The target is a YlbF family regulator from unclassified Planctomycetota.

Target sequence: MEKVLKLAEKLGQEIRRHERYRLLREAEDKVLADPEAKQIQDDLEKQLQRIRKLEQEMKPIEVADKRELSRLQELAARNPGLKDLLRAQADYFEMMNKVNNTILMALAPSDEEKGDDQSAGVSSS

Starting binder sequence: SSSAKEEMDEFSKKLDDFEEKTSDEEDKRLARIMKSMAEQFKNSDNAEEVLTKLEIFFAILQKS

Predicted starting complex, target first:
Amino acid sequence: MEKVLKLAEKLGQEIRRHERYRLLREAEDKVLADPEAKQIQDDLEKQLQRIRKLEQEMKPIEVADKRELSRLQELAARNPGLKDLLRAQADYFEMMNKVNNTILMALAPSDEEKGDDQSAGVSSS
Amino acid sequence: SSSAKEEMDEFSKKLDDFEEKTSDEEDKRLARIMKSMAEQFKNSDNAEEVLTKLEIFFAILQKS
Repeated sequence: MEKVLKLAEKLGQEIRRHERYRLLREAEDKVLADPEAKQIQDDLEKQLQRIRKLEQEMKPIEVADKRELSRLQELAARNPGLKDLLRAQADYFEMMNKVNNTILMALAPSDEEKGDDQSAGVSSS
Repeated sequence: SSSAKEEMDEFSKKLDDFEEKTSDEEDKRLARIMKSMAEQFKNSDNAEEVLTKLEIFFAILQKS
């Protein structure tokens, strides 16, 4: 257990030093420091949560709800800080997906393990 | 949950439709990344939180 956790810590340290993590943190800080961007992000999140709740309750989404969502989407799409955040988040997710896939591939049976059932310990010369 | 998994599958279908309609290669790349994230996290304990983040990103992407 301890060795696995030590490797996980080292991986986290490497991810923290990676450009994609740094750019994500910078994009997040830029939005946090920009009242206009932060307000648009918060309003968009609230509106999406409202619409999801209506859908979960099988209630109709009214014209006013659709209109407000469209307004917020257009504001967000024109905000450079939020567009930068979108791209930084996507790039970071892509890296983490590759990390996860690498771990999964290491868990999969190797050709050596599959072959061991048939010829384990057999030397050829 | 089962409901979050179904919402992720529906979200992925929206991303498929978007990817097919756009001619922008960066939009296609972003859509593929979001689909990968939806698939990866749909069975996780925080699937609803991840879905909300993905929906925000897609909302911005659709109007870019």

All structures and binding outcomes here came from computation, and none were measured.

Round 1 changed the binder's third helix with L to V at position 51 and I to R at position 56. L51 had rested against the target's R52, and I56 against its E45 and L48. The double mutant was predicted to grip more loosely than the starting design, which remained the baseline. V51 only grazed R52, while the new arginine met the target's Q41 and L48 and formed a salt bridge with E45. Lost hydrophobic packing may have outweighed that charge pair, though neither mutation was tried alone.

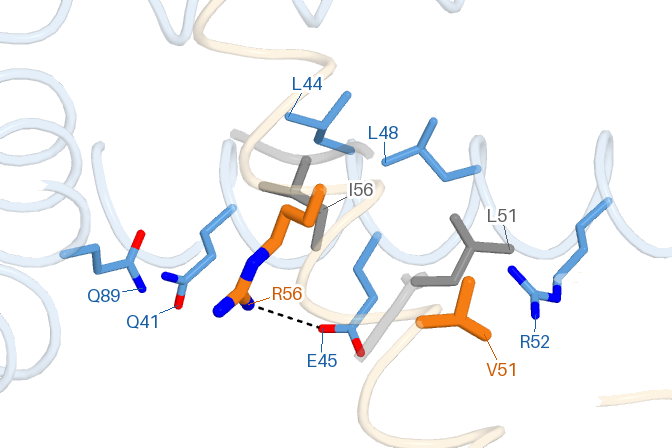
I to R at position 56 and L to V at position 51 near the target's E45, L48 and R52, with old side chains gray, new ones orange and target residues blue. In every panel, a dashed line is a polar contact in that particular model; the discussion ignores those that don't recur across predictions.

Round 2 tried E to I at position 26, in the second helix, where the glutamate had formed a salt bridge with the target's R87. In the prediction, this made the binder inferior to the baseline. Isoleucine kept no steady contact, and the lost charge pairing was the likely cost.

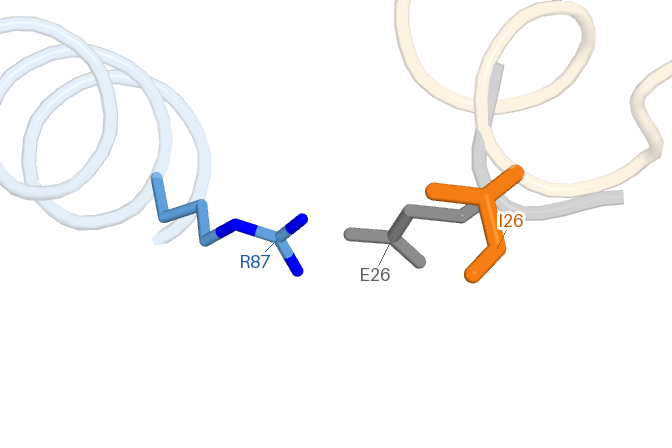
E to I at position 26, with the target's R87.

Round 3 made M to Q at position 34, a second-helix residue with no stable hold on the target. The variant was computed to bind about as strongly as the baseline and was not kept. Glutamine merely brushed the target's L86, suggesting a peripheral position.

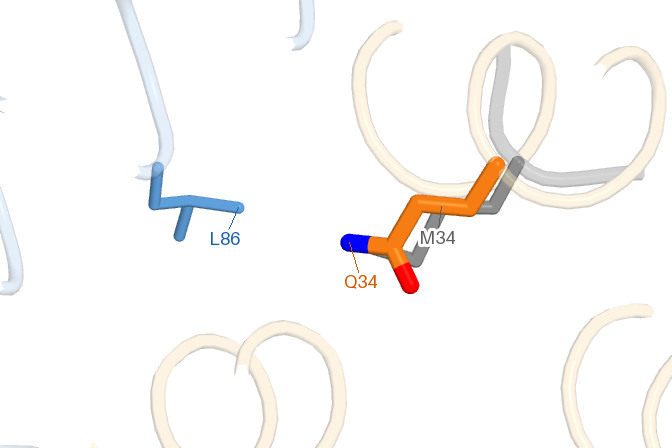
M to Q at position 34, with the target's L86.

Round 4 introduced M to L at position 37, where methionine had packed against the target's F93. The variant showed reduced predicted binding. Leucine still reached F93, but the binder's E26 lost its salt bridge with the target's R87. The branched side chain may have shifted how the second helix sat.

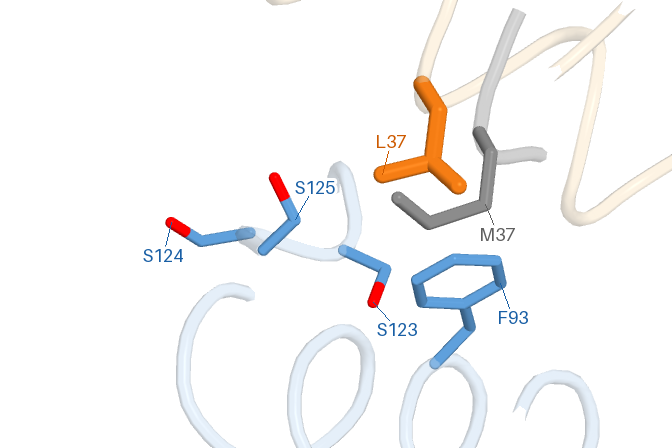
M to L at position 37, with the target's F93.

Round 5 tested I to T at position 33, where isoleucine had lain against the target's A90 and E94. The modelled complex was more stable, and this became the baseline. Threonine kept those neighbours, added the target's F93 and hydrogen-bonded to E94. Its hydroxyl plausibly suited this partly polar surface, at least in this version of the binder.

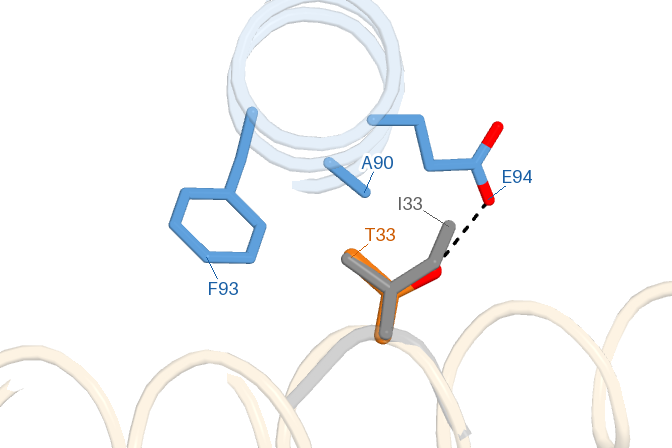
I to T at position 33, with the target's A90, F93 and E94.

Round 6 paired E to D at position 7 with S to A at position 64. E7, in the first helix, had a salt bridge with the target's R52, while the terminal S64 skimmed its A77 and K83. The expected grip was looser than the baseline's. A64 behaved much like serine, but D7 hardly reached R52. Aspartate is one methylene shorter than glutamate, making the broken salt bridge the likelier cause.

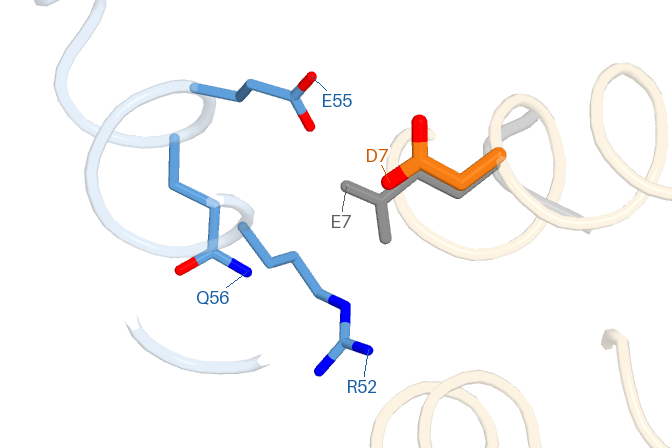
E to D at position 7, with the target's R52, E55 and Q56.

Round 7 made F to M at position 57, where the ring had packed against the target's L85, L86 and Q89. Predicted binding was superior, so the mutation joined the baseline. Methionine held on to L86 and Q89 and traded L85 for A90, probably because a flexible chain fitted this surface better than a rigid ring. The binder's T33 lost its hydrogen bond to the target's E94 along the way.

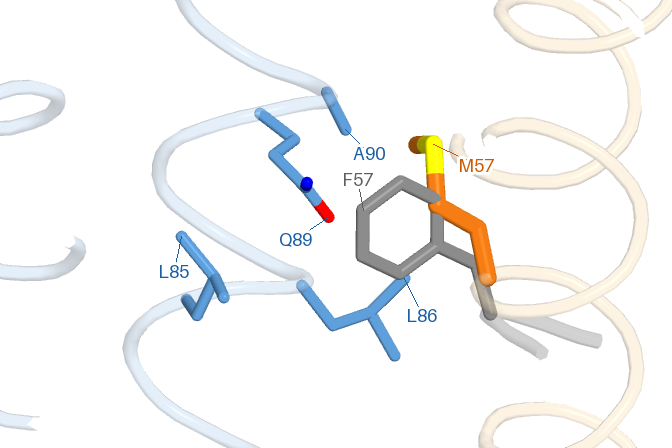
F to M at position 57, with the target's L85, L86, Q89 and A90.

Round 8 combined S to F at position 3 with A to G at position 59. S3 had no lasting contact, whereas A59 had touched the target's L44, L48 and Q73. This variant was computed to bind more strongly, and both mutations were carried forward. F3 packed on the target's Q56, and G59 kept only a faint contact with Q73. The binder's I56 also gained the target's L44, and its I60 gained A77. The new ring, closer seating of the third helix, or both could have been responsible.

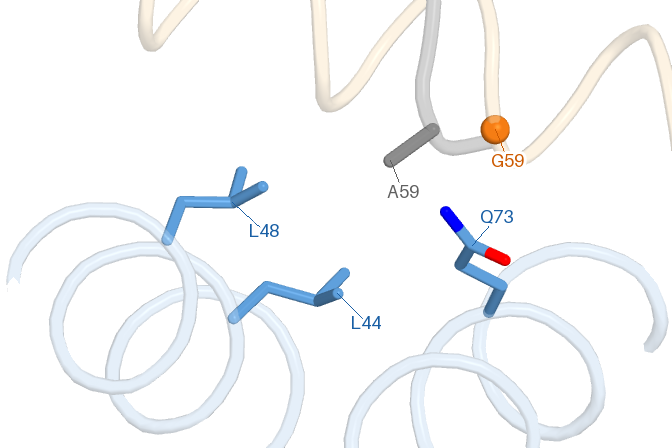
A to G at position 59, with the target's L44, L48 and Q73.

Round 9 tried R to M at position 29 and I to L at position 60. R29 had formed salt bridges with the target's D91 and E94, and I60 had nestled among its A76, A77, L82 and L86. Predicted binding fell sharply. M29 scarcely touched E94, and L60 retained only A76 and L86. Both the lost charge pairing and the poorer hydrophobic fit could have contributed.

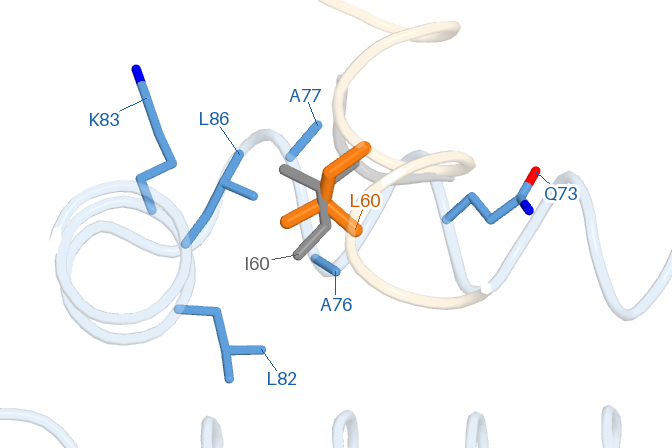
I to L at position 60, with the target's A76, A77, L82 and L86.

Round 10 introduced Q to Y at position 40, where the second-helix glutamine had hydrogen-bonded to the target's N100. The modelled complex was about as stable as before, so the baseline stood. Tyrosine packed against the target's F93 instead, apparently an even trade.

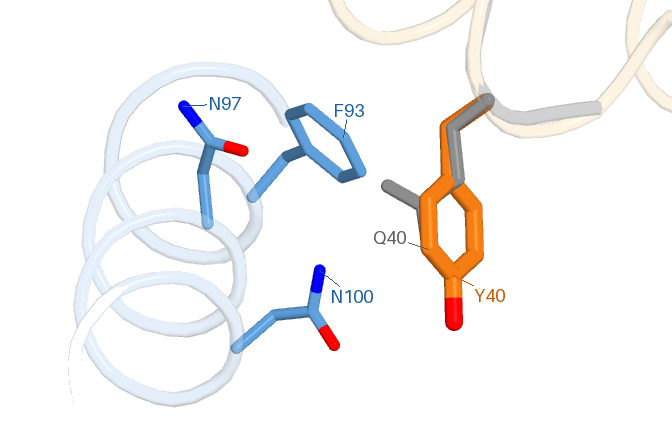
Q to Y at position 40, with the target's F93, N97 and N100.

Round 11 tested E to Q at position 55. This binder glutamate had packed on the target's L48 and formed a salt bridge with its R52. The predicted grip was about as tight as the baseline's, and the mutation was set aside. Glutamine kept the packing and hydrogen-bonded to R52, so reach and polarity seemed to matter more than charge here.

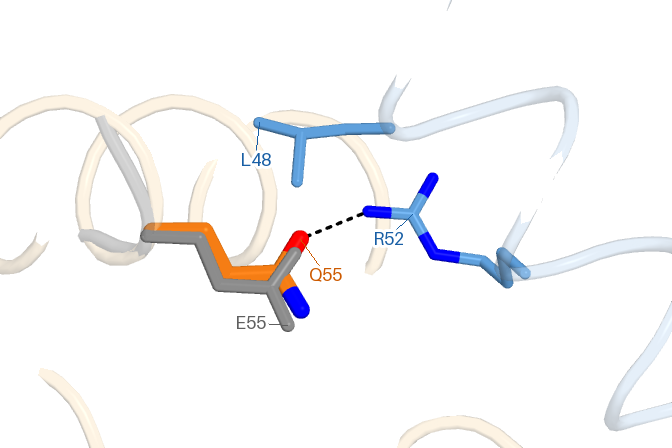
E to Q at position 55, with the target's L48 and R52.

Round 12 made G to N at position 59, where glycine had only grazed the target's Q73. The model rated this binder far inferior to the baseline. Asparagine met the target's L44 and hydrogen-bonded to Q73, but the binder's E7, I60 and K63 lost interactions with the target's R52, A77 and S70, respectively. The added bulk probably pushed the third helix out of position.

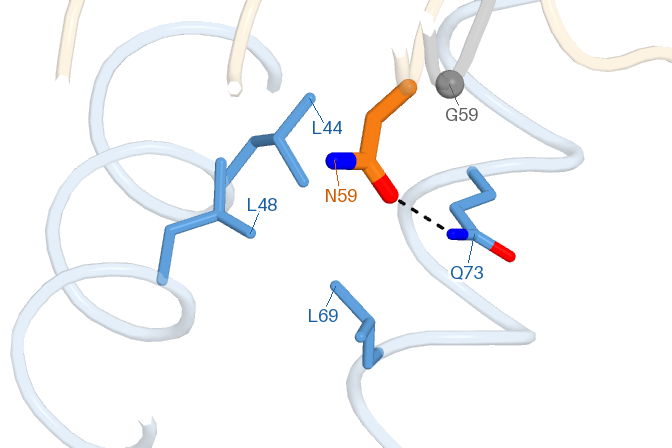
G to N at position 59, with the target's L44, L48, L69 and Q73.

Round 13 tried S to E at position 36, a second-helix residue in light contact with the target's N97. The variant was computed to bind about as strongly as the baseline and was not adopted. Glutamate hydrogen-bonded to N97 and packed on the target's F93, and the contacts did not explain why this brought no gain.

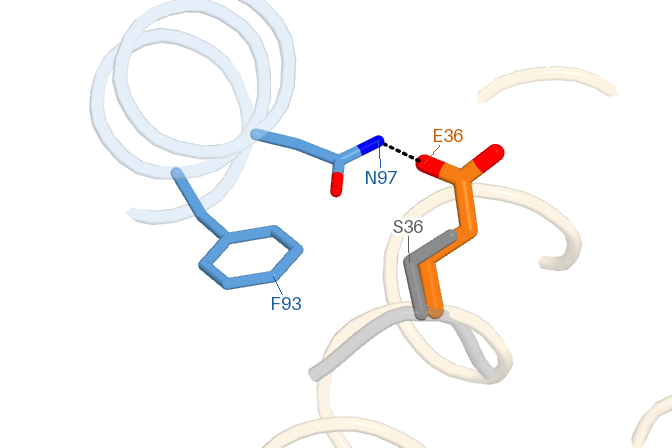
S to E at position 36, with the target's F93 and N97.

Round 14 combined K to F at position 53 with M back to F at position 57. K53 had no steady partner, while M57 had lain against the target's L86, Q89 and A90. Predicted binding was greatly reduced. F53 took up Q89, F57 sat on L85 and L86, and the binder's I60 lost the target's L82. This agreed with the earlier preference for methionine, although crowding from F53 may have added to the drop.

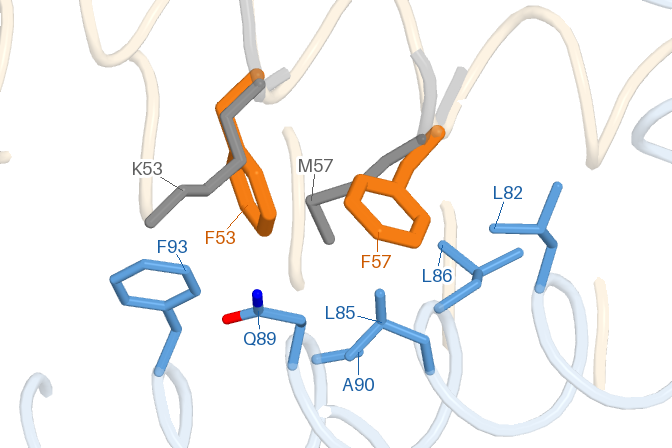
M to F at position 57 and K to F at position 53, with the target's L85, L86, Q89 and A90.

Round 15 paired T back to I at position 33 with S to A at position 64. T33 had packed on the target's A90, F93 and E94, and S64 had brushed its A77 and K83. The complex was predicted to be about as stable as before, and the baseline was retained. I33 made the same contacts as threonine, and A64 just grazed A77. Threonine's advantage may have faded once its hydrogen bond disappeared in round 7.

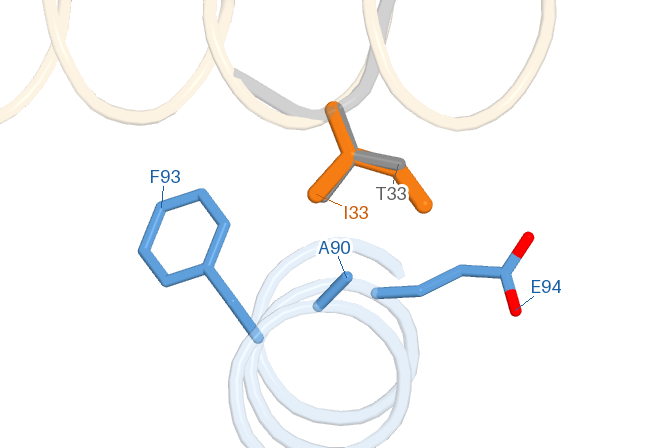
T to I at position 33, with the target's A90, F93 and E94.

Round 16 introduced K to R at position 53 and K to P at position 63. K53 had no regular contact, but K63 had hydrogen-bonded to the target's S70 and packed along its Q73 and E74. The expected grip was far looser than the baseline's. R53 still found no partner, while P63 touched Q73, E74 and A77 without the bond to S70. Proline was the likelier cause, since it cannot donate a hydrogen bond and tends to distort helices.

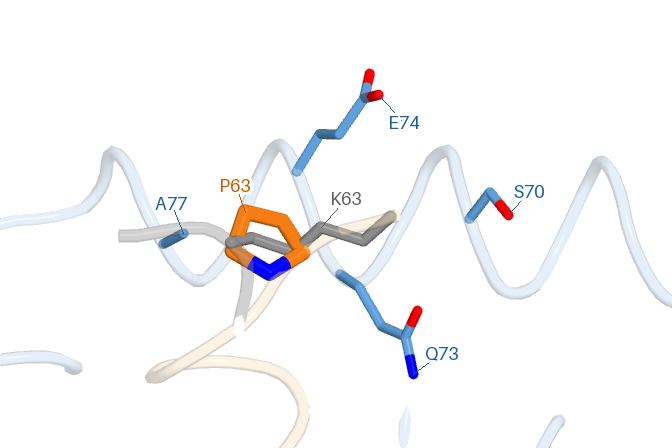
K to P at position 63, with the target's S70, Q73, E74 and A77.

Round 17 tested L to F at position 51 and G to Q at position 59, residues that had lightly touched the target's R52 and Q73, respectively. The prediction put this binder far below the baseline. F51 packed on R52, and Q59 reached the target's L44, L48, L69 and Q73. However, the binder's E7 and T52 lost their polar links to R52. As in round 12, bulk at position 59 may have displaced the helix, though F51 could have shared the blame.

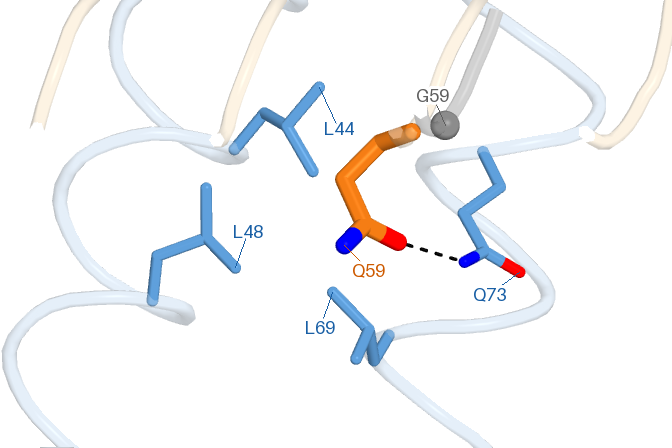
G to Q at position 59, with the target's L44, L48, L69 and Q73.

Round 18 made T to A at position 52, where the binder's threonine had packed on the target's E45 and hydrogen-bonded to its R52. The variant was computed to bind less strongly than the baseline. Alanine only skimmed the target's L48 and R52, presumably missing both the hydroxyl and the size of threonine.

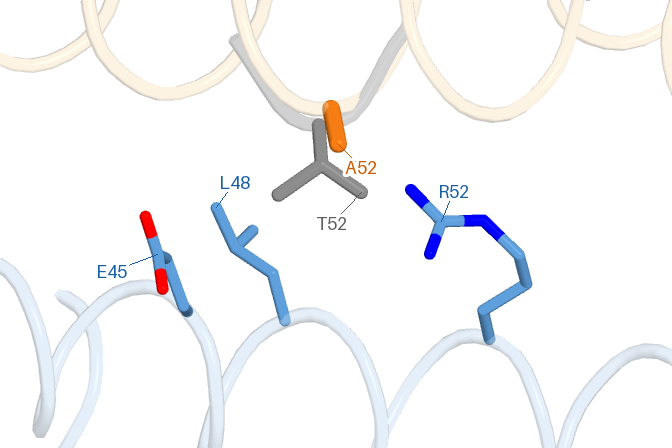
T to A at position 52, with the target's E45, L48 and R52.

Round 19 combined R to N at position 29 with I to W at position 60. R29 had paired with the target's D91 and E94, and I60 had filled the patch formed by its A76, A77, L82 and L86. The modelled complex was much less stable. N29 made no steady contact, and W60 lay against the target's L86 and R87, seemingly too large for isoleucine's place. As in round 9, the two effects could not be separated.

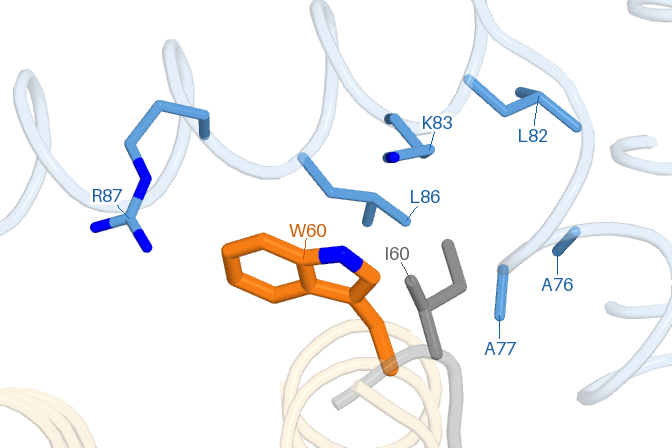
I to W at position 60, with the target's A76, A77, L82, L86 and R87.

The best design was the baseline from round 8, with a confidently modelled interface and far better predicted binding than the start. It carried S to F at position 3, I to T at position 33, F to M at position 57 and A to G at position 59.

Final binder sequence: SSFAKEEMDEFSKKLDDFEEKTSDEEDKRLARTMKSMAEQFKNSDNAEEVLTKLEIMFGILQKS

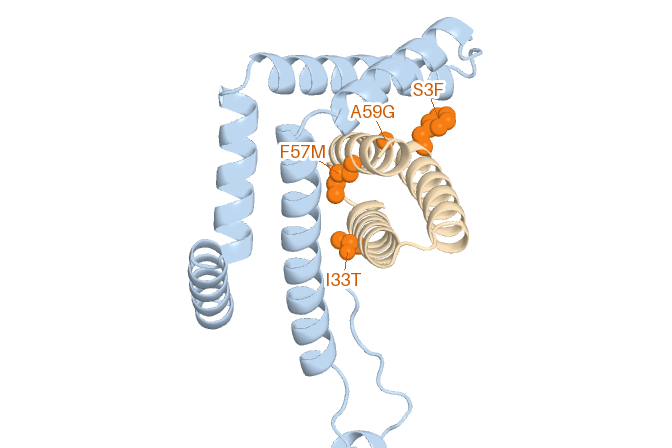
The final complex, with the target pale blue, the binder pale orange and side chains that differ from the start shown as orange spheres.

For this target, the predictions favored a closely seated third helix with moderately sized hydrophobic side chains: I56 against the target's L44 and L48, M57 against its L86, Q89 and A90, and I60 among its A76, A77, L82 and L86. Position 59 did best as glycine, in a design that also placed F3 on the target's Q56. On the second helix, methionine at position 37 suited the target's F93, and position 33 accepted threonine or isoleucine in the final setting.

Around that core, the predictions favored polar partners with enough reach: E26 for the target's R87, R29 for its D91 and E94, K63 for its S70, and E7 and T52 for its R52. The support for R29, I56, I60 and K63 came from paired mutations and was less certain. Binder positions 34, 36, 40 and 55 tolerated the substitutions tried. The changes to avoid were bulk at position 59, aromatic rings at 57 or 60, proline at 63, and removing the salt bridges made by positions 7, 26 and 29.